# A helical binder on an acidic helix surface

This target site poses a mixed chemical problem. Its helices present several glutamates, which call for positive charge, but small hydrophobic side chains and amides sit among them, and a lysine lies at one end. A binder has to answer the acids without leaving the greasy patches poorly covered. The target is the dinitrogenase iron-molybdenum cofactor biosynthesis protein from Eubacteriales, and the binder is a small helical protein of 93 residues. No laboratory measurement supports the structures or the binding outcomes given here; both are computed.

Target sequence: MKIAIPSEGKELGSPVCRFFGRTSFFIIADTDTLEFQVLDNDASAAQGGAGVKAAQTVADSGVQAVVTFHCGENAAEVLEGADIKLYKAVAGTIAELIEKYKNGVLQELTEIHPGYHDHG

Starting binder sequence: SEDLEKLREVARELEALERELARALREGRPASEETLARAESALDRFRKLKRKKAALAGDEEFQKMLKYARKLVVEVLILEYKIEEQEAARRRQ

Predicted structure:
Amino acid sequence: MKIAIPSEGKELGSPVCRFFGRTSFFIIADTDTLEFQVLDNDASAAQGGAGVKAAQTVADSGVQAVVTFHCGENAAEVLEGADIKLYKAVAGTIAELIEKYKNGVLQELTEIHPGYHDHG
Amino acid sequence: SEDLEKLREVARELEALERELARALREGRPASEETLARAESALDRFRKLKRKKAALAGDEEFQKMLKYARKLVVEVLILEYKIEEQEAARRRQ
Repeated sequence: MKIAIPSEGKELGSPVCRFFGRTSFFIIADTDTLEFQVLDNDASAAQGGAGVKAAQTVADSGVQAVVTFHCGENAAEVLEGADIKLYKAVAGTIAELIEKYKNGVLQELTEIHPGYHDHG
Repeated sequence: SEDLEKLREVARELEALERELARALREGRPASEETLARAESALDRFRKLKRKKAALAGDEEFQKMLKYARKLVVEVLILEYKIEEQEAARRRQ
């Protein structure tokens, strides 16, 4: 099964990024094999729609879940509309978050950000 | 029910918004401030009704309409960001 995690870098040892829509990278990981892709996210062009654009890009990659600290209401509608589950990240590396996801210890992301500051 | 009728009204507005935004995108035009304000209002109304999903779990018509309205919300949101990208690209020219 594939999951997406916003990442500060291009490696599984990279820290999880606190921003969904404005992250520089998404790590798309197969949780069984630990094979992964890096998706560049063009955050430099981001305006009010950065979260929605990022959500569409992630949905198109074929993931079943996203692990993130935050997600704006509009981005969440796009992800949930594609049947993608949202999980709350904790501080750590991408590798650590993949393991926590696999072990079922991550909580669902229930705190959806209002539309004032959609940082994604 | 009253909630179902409100949701149907929101869905009709979302359908109109989707058509207006799709047309603007095809024609290379920005969305008007009025259209964007209507979209924001429709999304707010949708979210208020969505909060009643659990309370109305036994109302099959409400649940079907909620699923349909969410699909329209997603379409509207995607069209808005594509229009914004088109605007940004035009400003770089």

In the starting model, two binder helices met the target. From helix 2, Arg47 paired with target Glu73 and hydrogen-bonded to Asn74, while Lys50 formed salt bridges with Glu77 and Glu80. From helix 3, Arg70 paired with Glu77, and Val73, Val74, Leu77, Ile78 and Tyr81 lay across the target's helices. Near the far end, binder Glu85 paired with target Lys53.

## Helix 3 over Val52 and Asn74, with Arg47 alongside

The first candidate combined Leu77→His, Tyr81→Met and Lys82→Arg. Leu77 had packed against target Val52 and Asn74, and Tyr81 against Val52, Lys53 and Gln56. Lys82 had no steady contact.

If these three changes are applied to the binder together, binding is predicted to go up, and they became the best design so far. His77 kept both of leucine's neighbours, added Val78 and hydrogen-bonded to Glu77. Met81 kept Val52 and Lys53. A polar ring beside a glutamate may suit this spot, but the three changes were not separated.

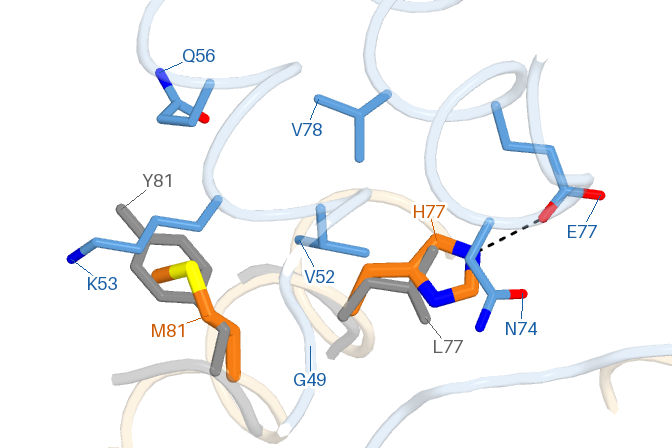
Close-up of Leu77→His and Tyr81→Met, old side chains gray, new ones orange, with target residues including Val52, Asn74 and Glu77 in blue. Each close-up shows one of several predicted models, with close polar atoms joined by dashes; the description keeps to bonds found in a majority of the models.

The next candidate carried Arg47→His, Val74→Ile and Arg92→Leu. Arg47 packed on target Glu73, formed salt bridges with Glu73 and Glu77, and hydrogen-bonded to Asn74. Val74 only grazed Glu77, Val78 and Gly81, and Arg92 had no steady contact.

Bottom line on the trio: much poorer predicted binding, so the best design so far stood. The model did not settle on a trustworthy placement, which leaves no new contacts to read. Histidine is a weaker source of positive charge than arginine, a possible factor between two glutamates.

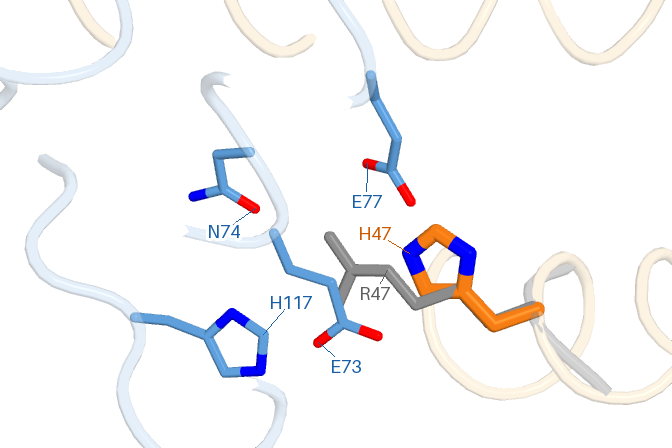
Close-up of Arg47→His laid onto the earlier design's pose, with target residues Glu73, Asn74, Glu77 and His117.

Position 47 changed again in a candidate with Arg47→Ile and Glu85→Val. The arginine still held its two glutamates and Asn74; Glu85, on helix 3, formed a salt bridge with target Lys53.

Introducing this pair into the binder greatly decreased its predicted affinity for the target, and it was set aside. Again no reliable pose emerged. Both changes swapped a charged side chain for a hydrophobic one opposite charged partners, which may have contributed, though the pair cannot show which mattered more.

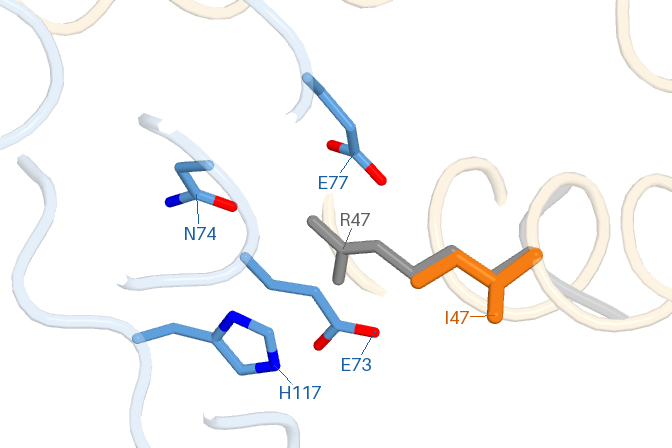
Close-up of Arg47→Ile laid onto the earlier design's pose, with target residues Glu73, Asn74, Glu77 and His117.

Another candidate paired Leu43→Ile with His77→Leu, restoring the starting residue at position 77. Leu43, on helix 2, brushed target Glu77. His77 packed on Val52, Asn74 and Val78 and hydrogen-bonded to Glu77.

For this binder, the pair is predicted to hinder binding, a plain loss rather than a large one, and it was not kept. Leu77 now packed only on Asn74, and Ile43 had no steady contact. Binder Val74 gained packing on Glu77 and Val78, but Ile78 lost Gln56. Leucine cannot replace histidine's hydrogen bond, a likely part of the loss.

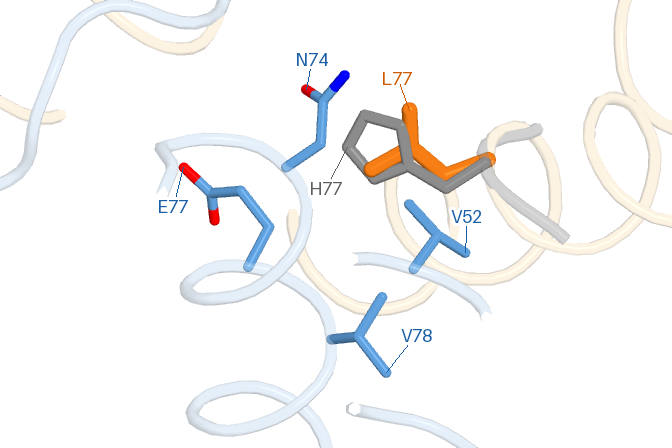
Close-up of His77→Leu, with target residues Val52, Asn74, Glu77 and Val78.

## Around Glu77, Glu80 and Gly81

Phe46→Tyr and Arg70→Val came together next. Phe46, on helix 2, lightly touched target Glu77. Arg70, on helix 3, had lost its original salt bridge and only skimmed Glu80.

The double variant's predicted affinity for the target increased, and both changes were carried forward. Tyr46 touched Glu77 as lightly as phenylalanine had, and Val70 made slight contact with Gly81. Elsewhere, binder Glu84 gained packing on target Gly48. These modest shifts do not really explain the gain.

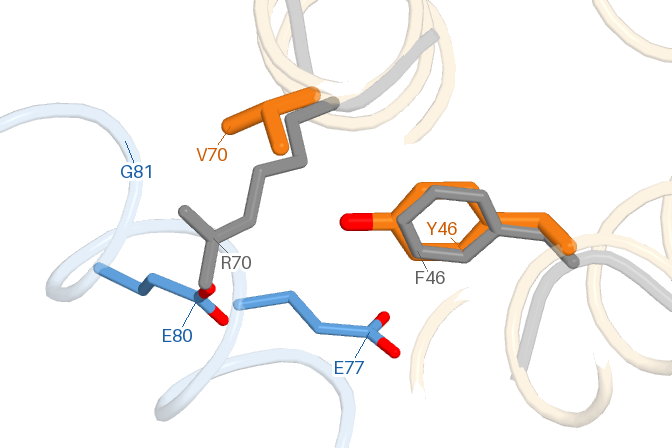
Close-up of Arg70→Val and Phe46→Tyr, with target residues Glu77, Glu80 and Gly81.

A single change followed on helix 3: Val74→Ala. The valine sat close to target Glu77, Val78 and Gly81 but made only light contact with them.

Introduced into the binder, Val74→Ala gives a predicted affinity that is improved, and this candidate became the best design so far. Ala74 packed on Val78. Nearby, Val70 gained packing on Glu77 and Glu80, and the side chain of Lys71 hydrogen-bonded to the backbone of Gly81; Glu84 lost Gly48. The smaller side chain may have let its neighbours settle closer to the target.

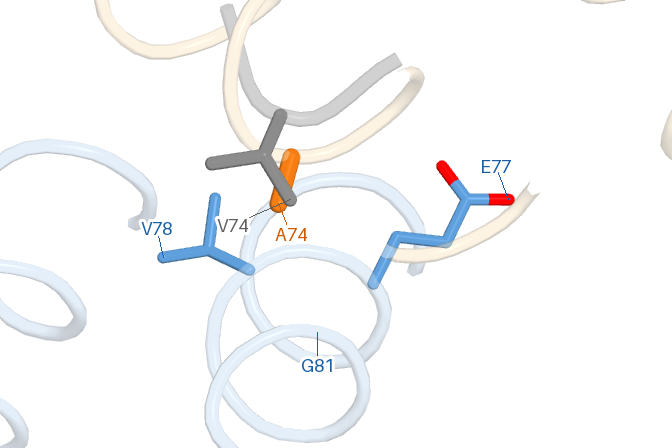
Close-up of Val74→Ala, with target residues Glu77, Val78 and Gly81.

The same position then took a long, charged side chain in Ala74→Lys. The alanine it replaced packed on target Val78.

If Ala74→Lys is applied to the binder, binding is predicted to stay about flat, so the alanine version was retained. Lys74 packed on Val78, Gly81 and Ala82, but Val70 lost its packing on Glu77 and Lys71 lost its packing on Gly81. New contacts and lost ones may roughly cancel.

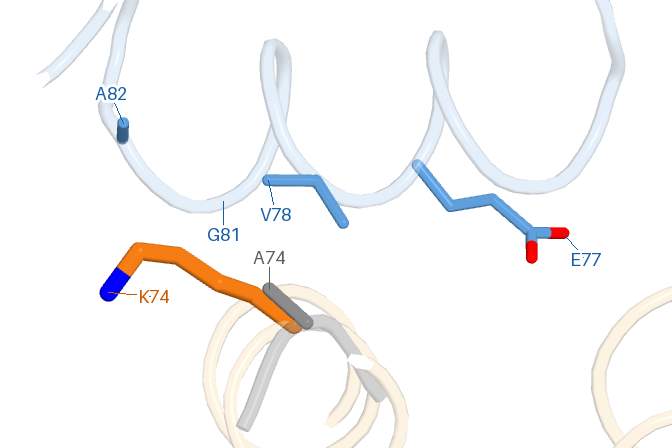
Close-up of Ala74→Lys, with target residues Glu77, Val78, Gly81 and Ala82.

## Helix 2 beside the glutamates, and position 74

One candidate changed both helices with Lys50→Tyr and Ile78→Ser. Lys50 formed a salt bridge with target Glu80, and Ile78 packed on Gln56 and Val78.

Bottom line on this pair: much poorer predicted binding, and neither change was kept. The pose shifted, and neither new residue held a steady contact. Val70, Lys71 and His77 also lost some of their packing. The pair gave up a positive charge near a glutamate and a hydrophobic side chain near a valine; either loss could have weakened the interface.

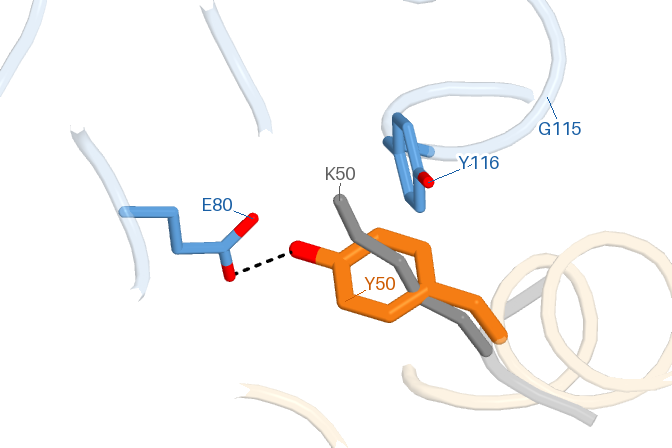
Close-up of Lys50→Tyr, with target residues Glu80, Gly115 and Tyr116.

Tyr46→Asp and Arg47→Gln altered neighbouring positions on helix 2. Tyr46 grazed target Glu77, while Arg47 kept its salt bridges to Glu73 and Glu77 and its hydrogen bond to Asn74.

Introducing the two changes into the binder greatly decreased its predicted affinity for the target, leaving the best design so far unchanged. Gln47 only brushed the two glutamates, Asp46 touched nothing steadily, and Val70 lost its packing on Glu77. Removing a positive charge and adding a negative one beside acidic residues is a plausible cause, though the two effects cannot be divided.

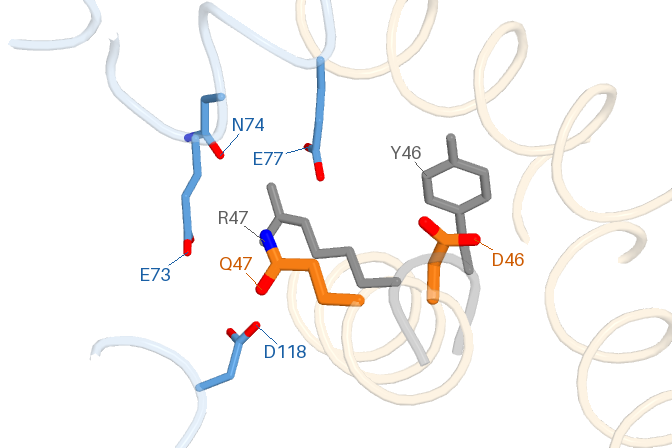
Close-up of Arg47→Gln and Tyr46→Asp, with target residues Glu73, Asn74, Glu77 and Asp118.

Leu43→Phe was tried alone. Leu43 sat at the edge of the interface on helix 2, lightly touching target Asn74 and Glu77.

For this binder, Leu43→Phe is predicted to be roughly binding-neutral, and leucine stayed. Phe43 had no steady contact with the target. Since leucine had contributed little contact there, little may have been at stake.

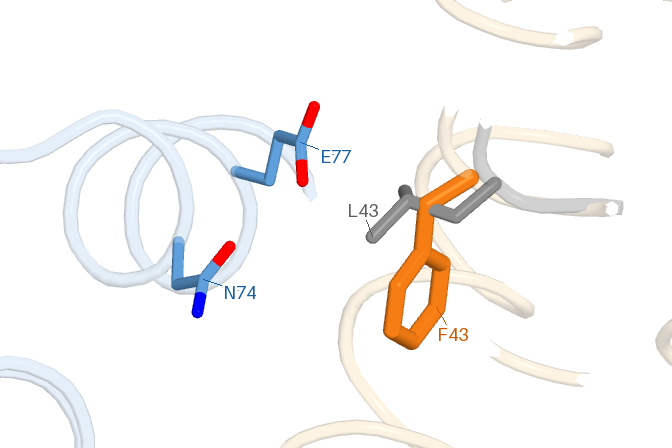
Close-up of Leu43→Phe, with target residues Asn74 and Glu77.

Position 74 returned with the opposite charge in Ala74→Glu. As before, the alanine packed on target Val78.

The Ala74→Glu variant's predicted affinity for the target decreased, and alanine remained. Glu74 packed on Val78, Gly81 and Ala82, the same three residues that Lys74 had reached, with the same losses at Val70 and Lys71. With contacts so alike, the difference probably lies in charge: a glutamate is poorly placed near the target's own acids.

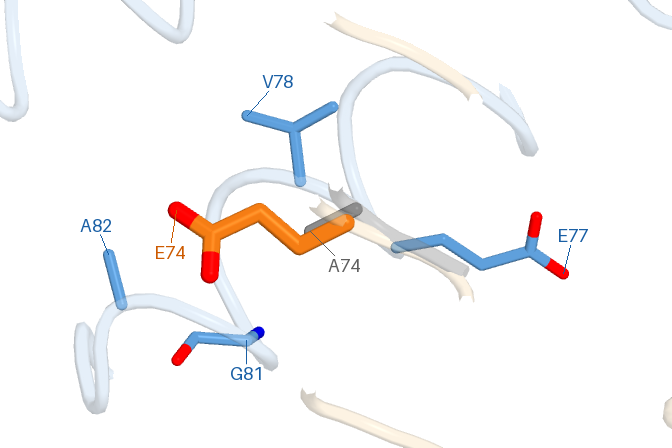
Close-up of Ala74→Glu, with target residues Glu77, Val78, Gly81 and Ala82.

## The Lys53 end and the wider helix 3 face

Arg82→Glu and Glu85→Asn changed two sites near the end of helix 3. Arg82 had no steady contact, while Glu85 paired with target Lys53.

Introduced into the binder, this pair gives a predicted affinity that is severely compromised, and it was dropped. The pose shifted. Glu82 took over the salt bridge to target Lys53, and Asn85's side chain hydrogen-bonded to the backbone of target Gln47. The binder's own Lys53 gained a salt bridge with target Asp83, but Arg47 lost its contacts with Glu73 and Asn74. Replacing one lysine partner with another evidently did not preserve the arrangement.

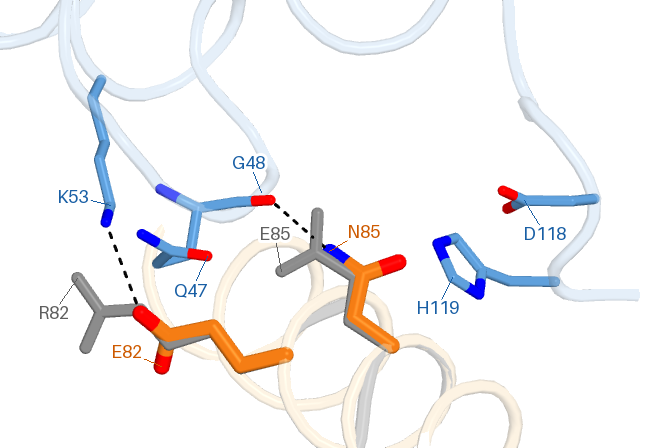
Close-up of Glu85→Asn and Arg82→Glu, the old binder laid onto the new pose, with target residues including Gln47, Gly48 and Lys53.

A broader candidate joined Val70→Ala, Ile78→Ala and Glu85→His. Val70 packed on target Glu77, Glu80 and Gly81; Ile78 packed on Gln56 and Val78; Glu85 held Lys53.

If all three changes are applied to the binder, binding is predicted to go down, plainly but not drastically, and they were not adopted. Ala70 and Ala78 made only light contacts, and His85 made no steady one. Lys71 lost its hydrogen bond and packing at Gly81, and His77 lost Val52, while Ala74 gained Gly81. The smaller side chains at 70 and 78 probably covered the surface less well.

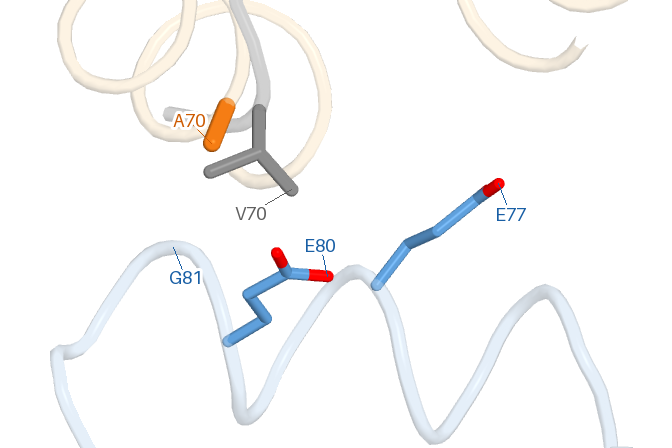
Close-up of Val70→Ala, with target residues Glu77, Glu80 and Gly81.

The next candidate brought Leu43→Arg, Arg47→Tyr and Val70→Tyr. Leu43 touched target Asn74 and Glu77 lightly, Arg47 engaged Glu73, Glu77 and Asn74, and Val70 packed on Glu77, Glu80 and Gly81.

Bottom line on the three together: much poorer predicted binding, with the best design so far retained. No dependable pose was found. Tyrosine at 47 lacks arginine's positive charge, and tyrosine at 70 is far bulkier than valine; either might disturb the fit, but the candidate does not separate them.

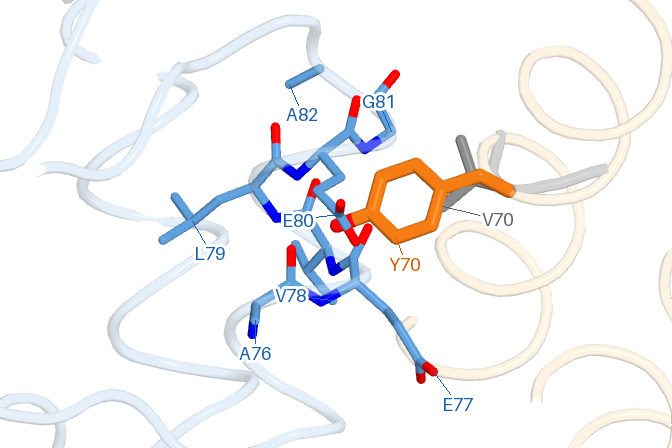
Close-up of Val70→Tyr laid onto the earlier design's pose, with target residues including Glu77, Glu80 and Gly81.

Glu85→Asp tested a small difference in length while keeping the negative charge. Glu85 formed a salt bridge with target Lys53.

Introducing Glu85→Asp into the binder sharply decreased its predicted affinity for the target, and glutamate stayed. Asp85's side chain hydrogen-bonded to the backbone of target Gly48 instead, and the pose shifted. As in the earlier shifted pose, binder Lys53 reached target Asp83 while Arg47 lost Glu73 and Asn74. The shorter acid may favour this alternative placement.

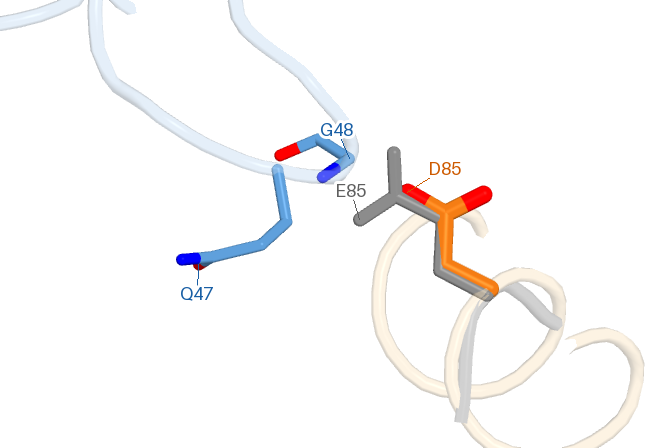
Close-up of Glu85→Asp, the old binder laid onto the new pose, with target residues Gln47 and Gly48.

Arg47→His, His77→Tyr and Met81→His formed another triple. Arg47 and His77 both engaged target Glu77 and Asn74, with Arg47 also on Glu73 and His77 also on Val52 and Val78. Met81 packed on Val52 and Lys53.

For this binder, the combination is predicted to hinder binding strongly, and it was rejected. Without a reliable pose, the contacts cannot explain why. Three established contact sites changed at once, including the arginine between the glutamates, so no single cause can be assigned.

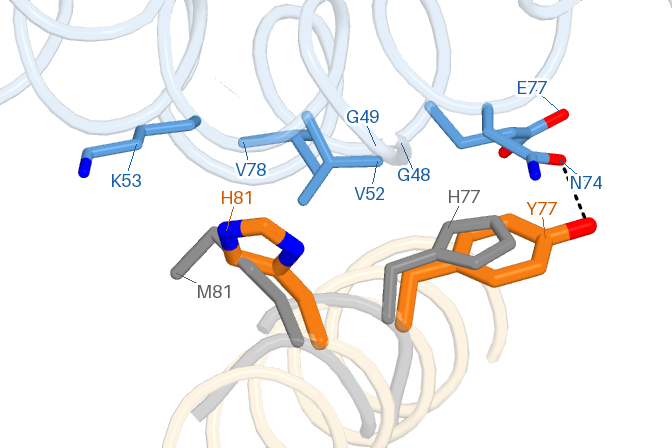
Close-up of His77→Tyr and Met81→His, with target residues including Val52, Lys53, Asn74 and Glu77.

Lys71→Tyr and Val73→His came next on helix 3. Lys71's side chain hydrogen-bonded to the backbone of target Gly81, and the residue also packed there and formed a salt bridge with Asp83. Val73 packed on Glu77.

The double variant's predicted affinity for the target decreased greatly, so both original residues stayed. No trustworthy pose remained to show new contacts. Tyrosine cannot supply lysine's positive charge to Asp83, which may be part of the problem; the role of Val73 is unresolved.

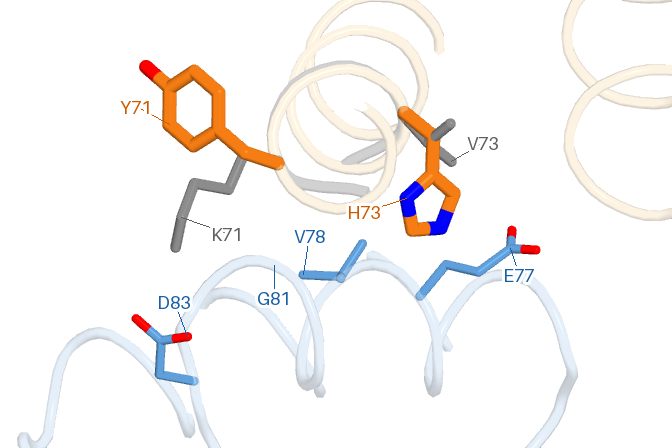
Close-up of Lys71→Tyr and Val73→His laid onto the earlier design's pose, with target residues Glu77, Val78, Gly81 and Asp83.

A further candidate combined Leu43→Val, Arg82→Leu and Glu85→Ala. Leu43 lightly touched target Asn74 and Glu77, Arg82 had no steady contact, and Glu85 paired with Lys53.

Introduced into the binder, the trio gives a predicted affinity that is about conserved, with no reason to replace the best design so far. Val43 still grazed Glu77; Leu82 and Ala85 had no steady contacts, and Ile78 lost Gln56. The lost salt bridge to Lys53 was evidently not decisive in this setting, though the combination could hide offsetting effects.

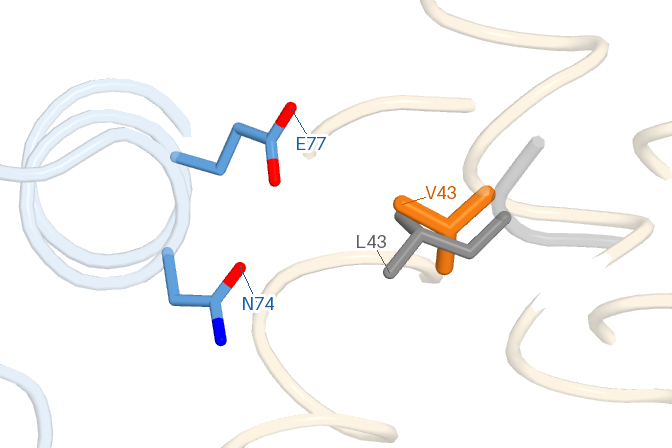
Close-up of Leu43→Val, with target residues Asn74 and Glu77.

## The assembled interface

The overall best was the candidate completed by Val74→Ala. It also carried Phe46→Tyr, Arg70→Val, Leu77→His, Tyr81→Met and Lys82→Arg, and its predicted binding was far better than the starting design's.

Final binder sequence: SEDLEKLREVARELEALERELARALREGRPASEETLARAESALDRYRKLKRKKAALAGDEEFQKMLKYAVKLVAEVHILEMRIEEQEAARRRQ

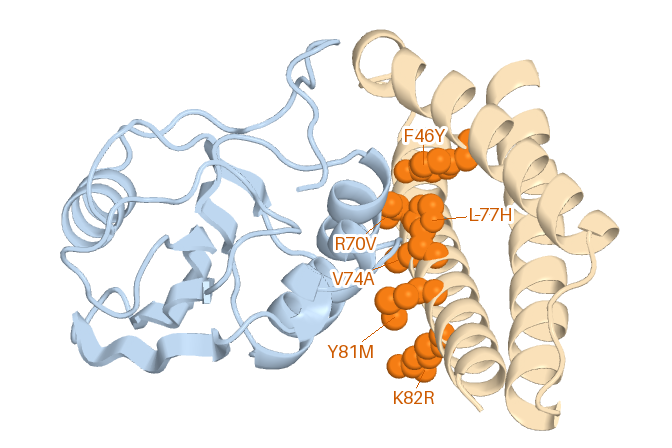
The whole final complex, target pale blue and binder pale orange, with side chains that differ from the starting design shown as orange spheres.

## What this target wants from a binder

The predictions favor positive charge opposite the target's acids. Arg47 bridges Glu73 and Glu77, and every candidate that replaced it fared far worse, though always alongside other changes. Lys50 near Glu80 and Lys71 near Gly81 and Asp83 also look worth keeping, on the thinner evidence of one combined candidate each.

Between those charges, side-chain size matters. Position 74 gives the clearest lesson: alanine improved on valine, lysine was about equal to alanine, and glutamate was worse. Valine at 70 and isoleucine at 78 supply packing, and their replacements appeared only in losing combinations. His77 and Met81 arrived in a winning set, and the candidates that later changed them lost, so both are sensible choices without isolated proof. Val73 is best left alone until it is tested by itself.

Position 85 calls for caution. Aspartate alone was sharply unfavorable, yet alanine was tolerated in a neutral combination, so the salt bridge to target Lys53 seems less important than avoiding a shifted pose. Position 43 lies at the fringe and tolerated phenylalanine. Overall, the predictions favor keeping the basic anchors, fitting compact side chains between them, and avoiding added negative charge beside the target's glutamates.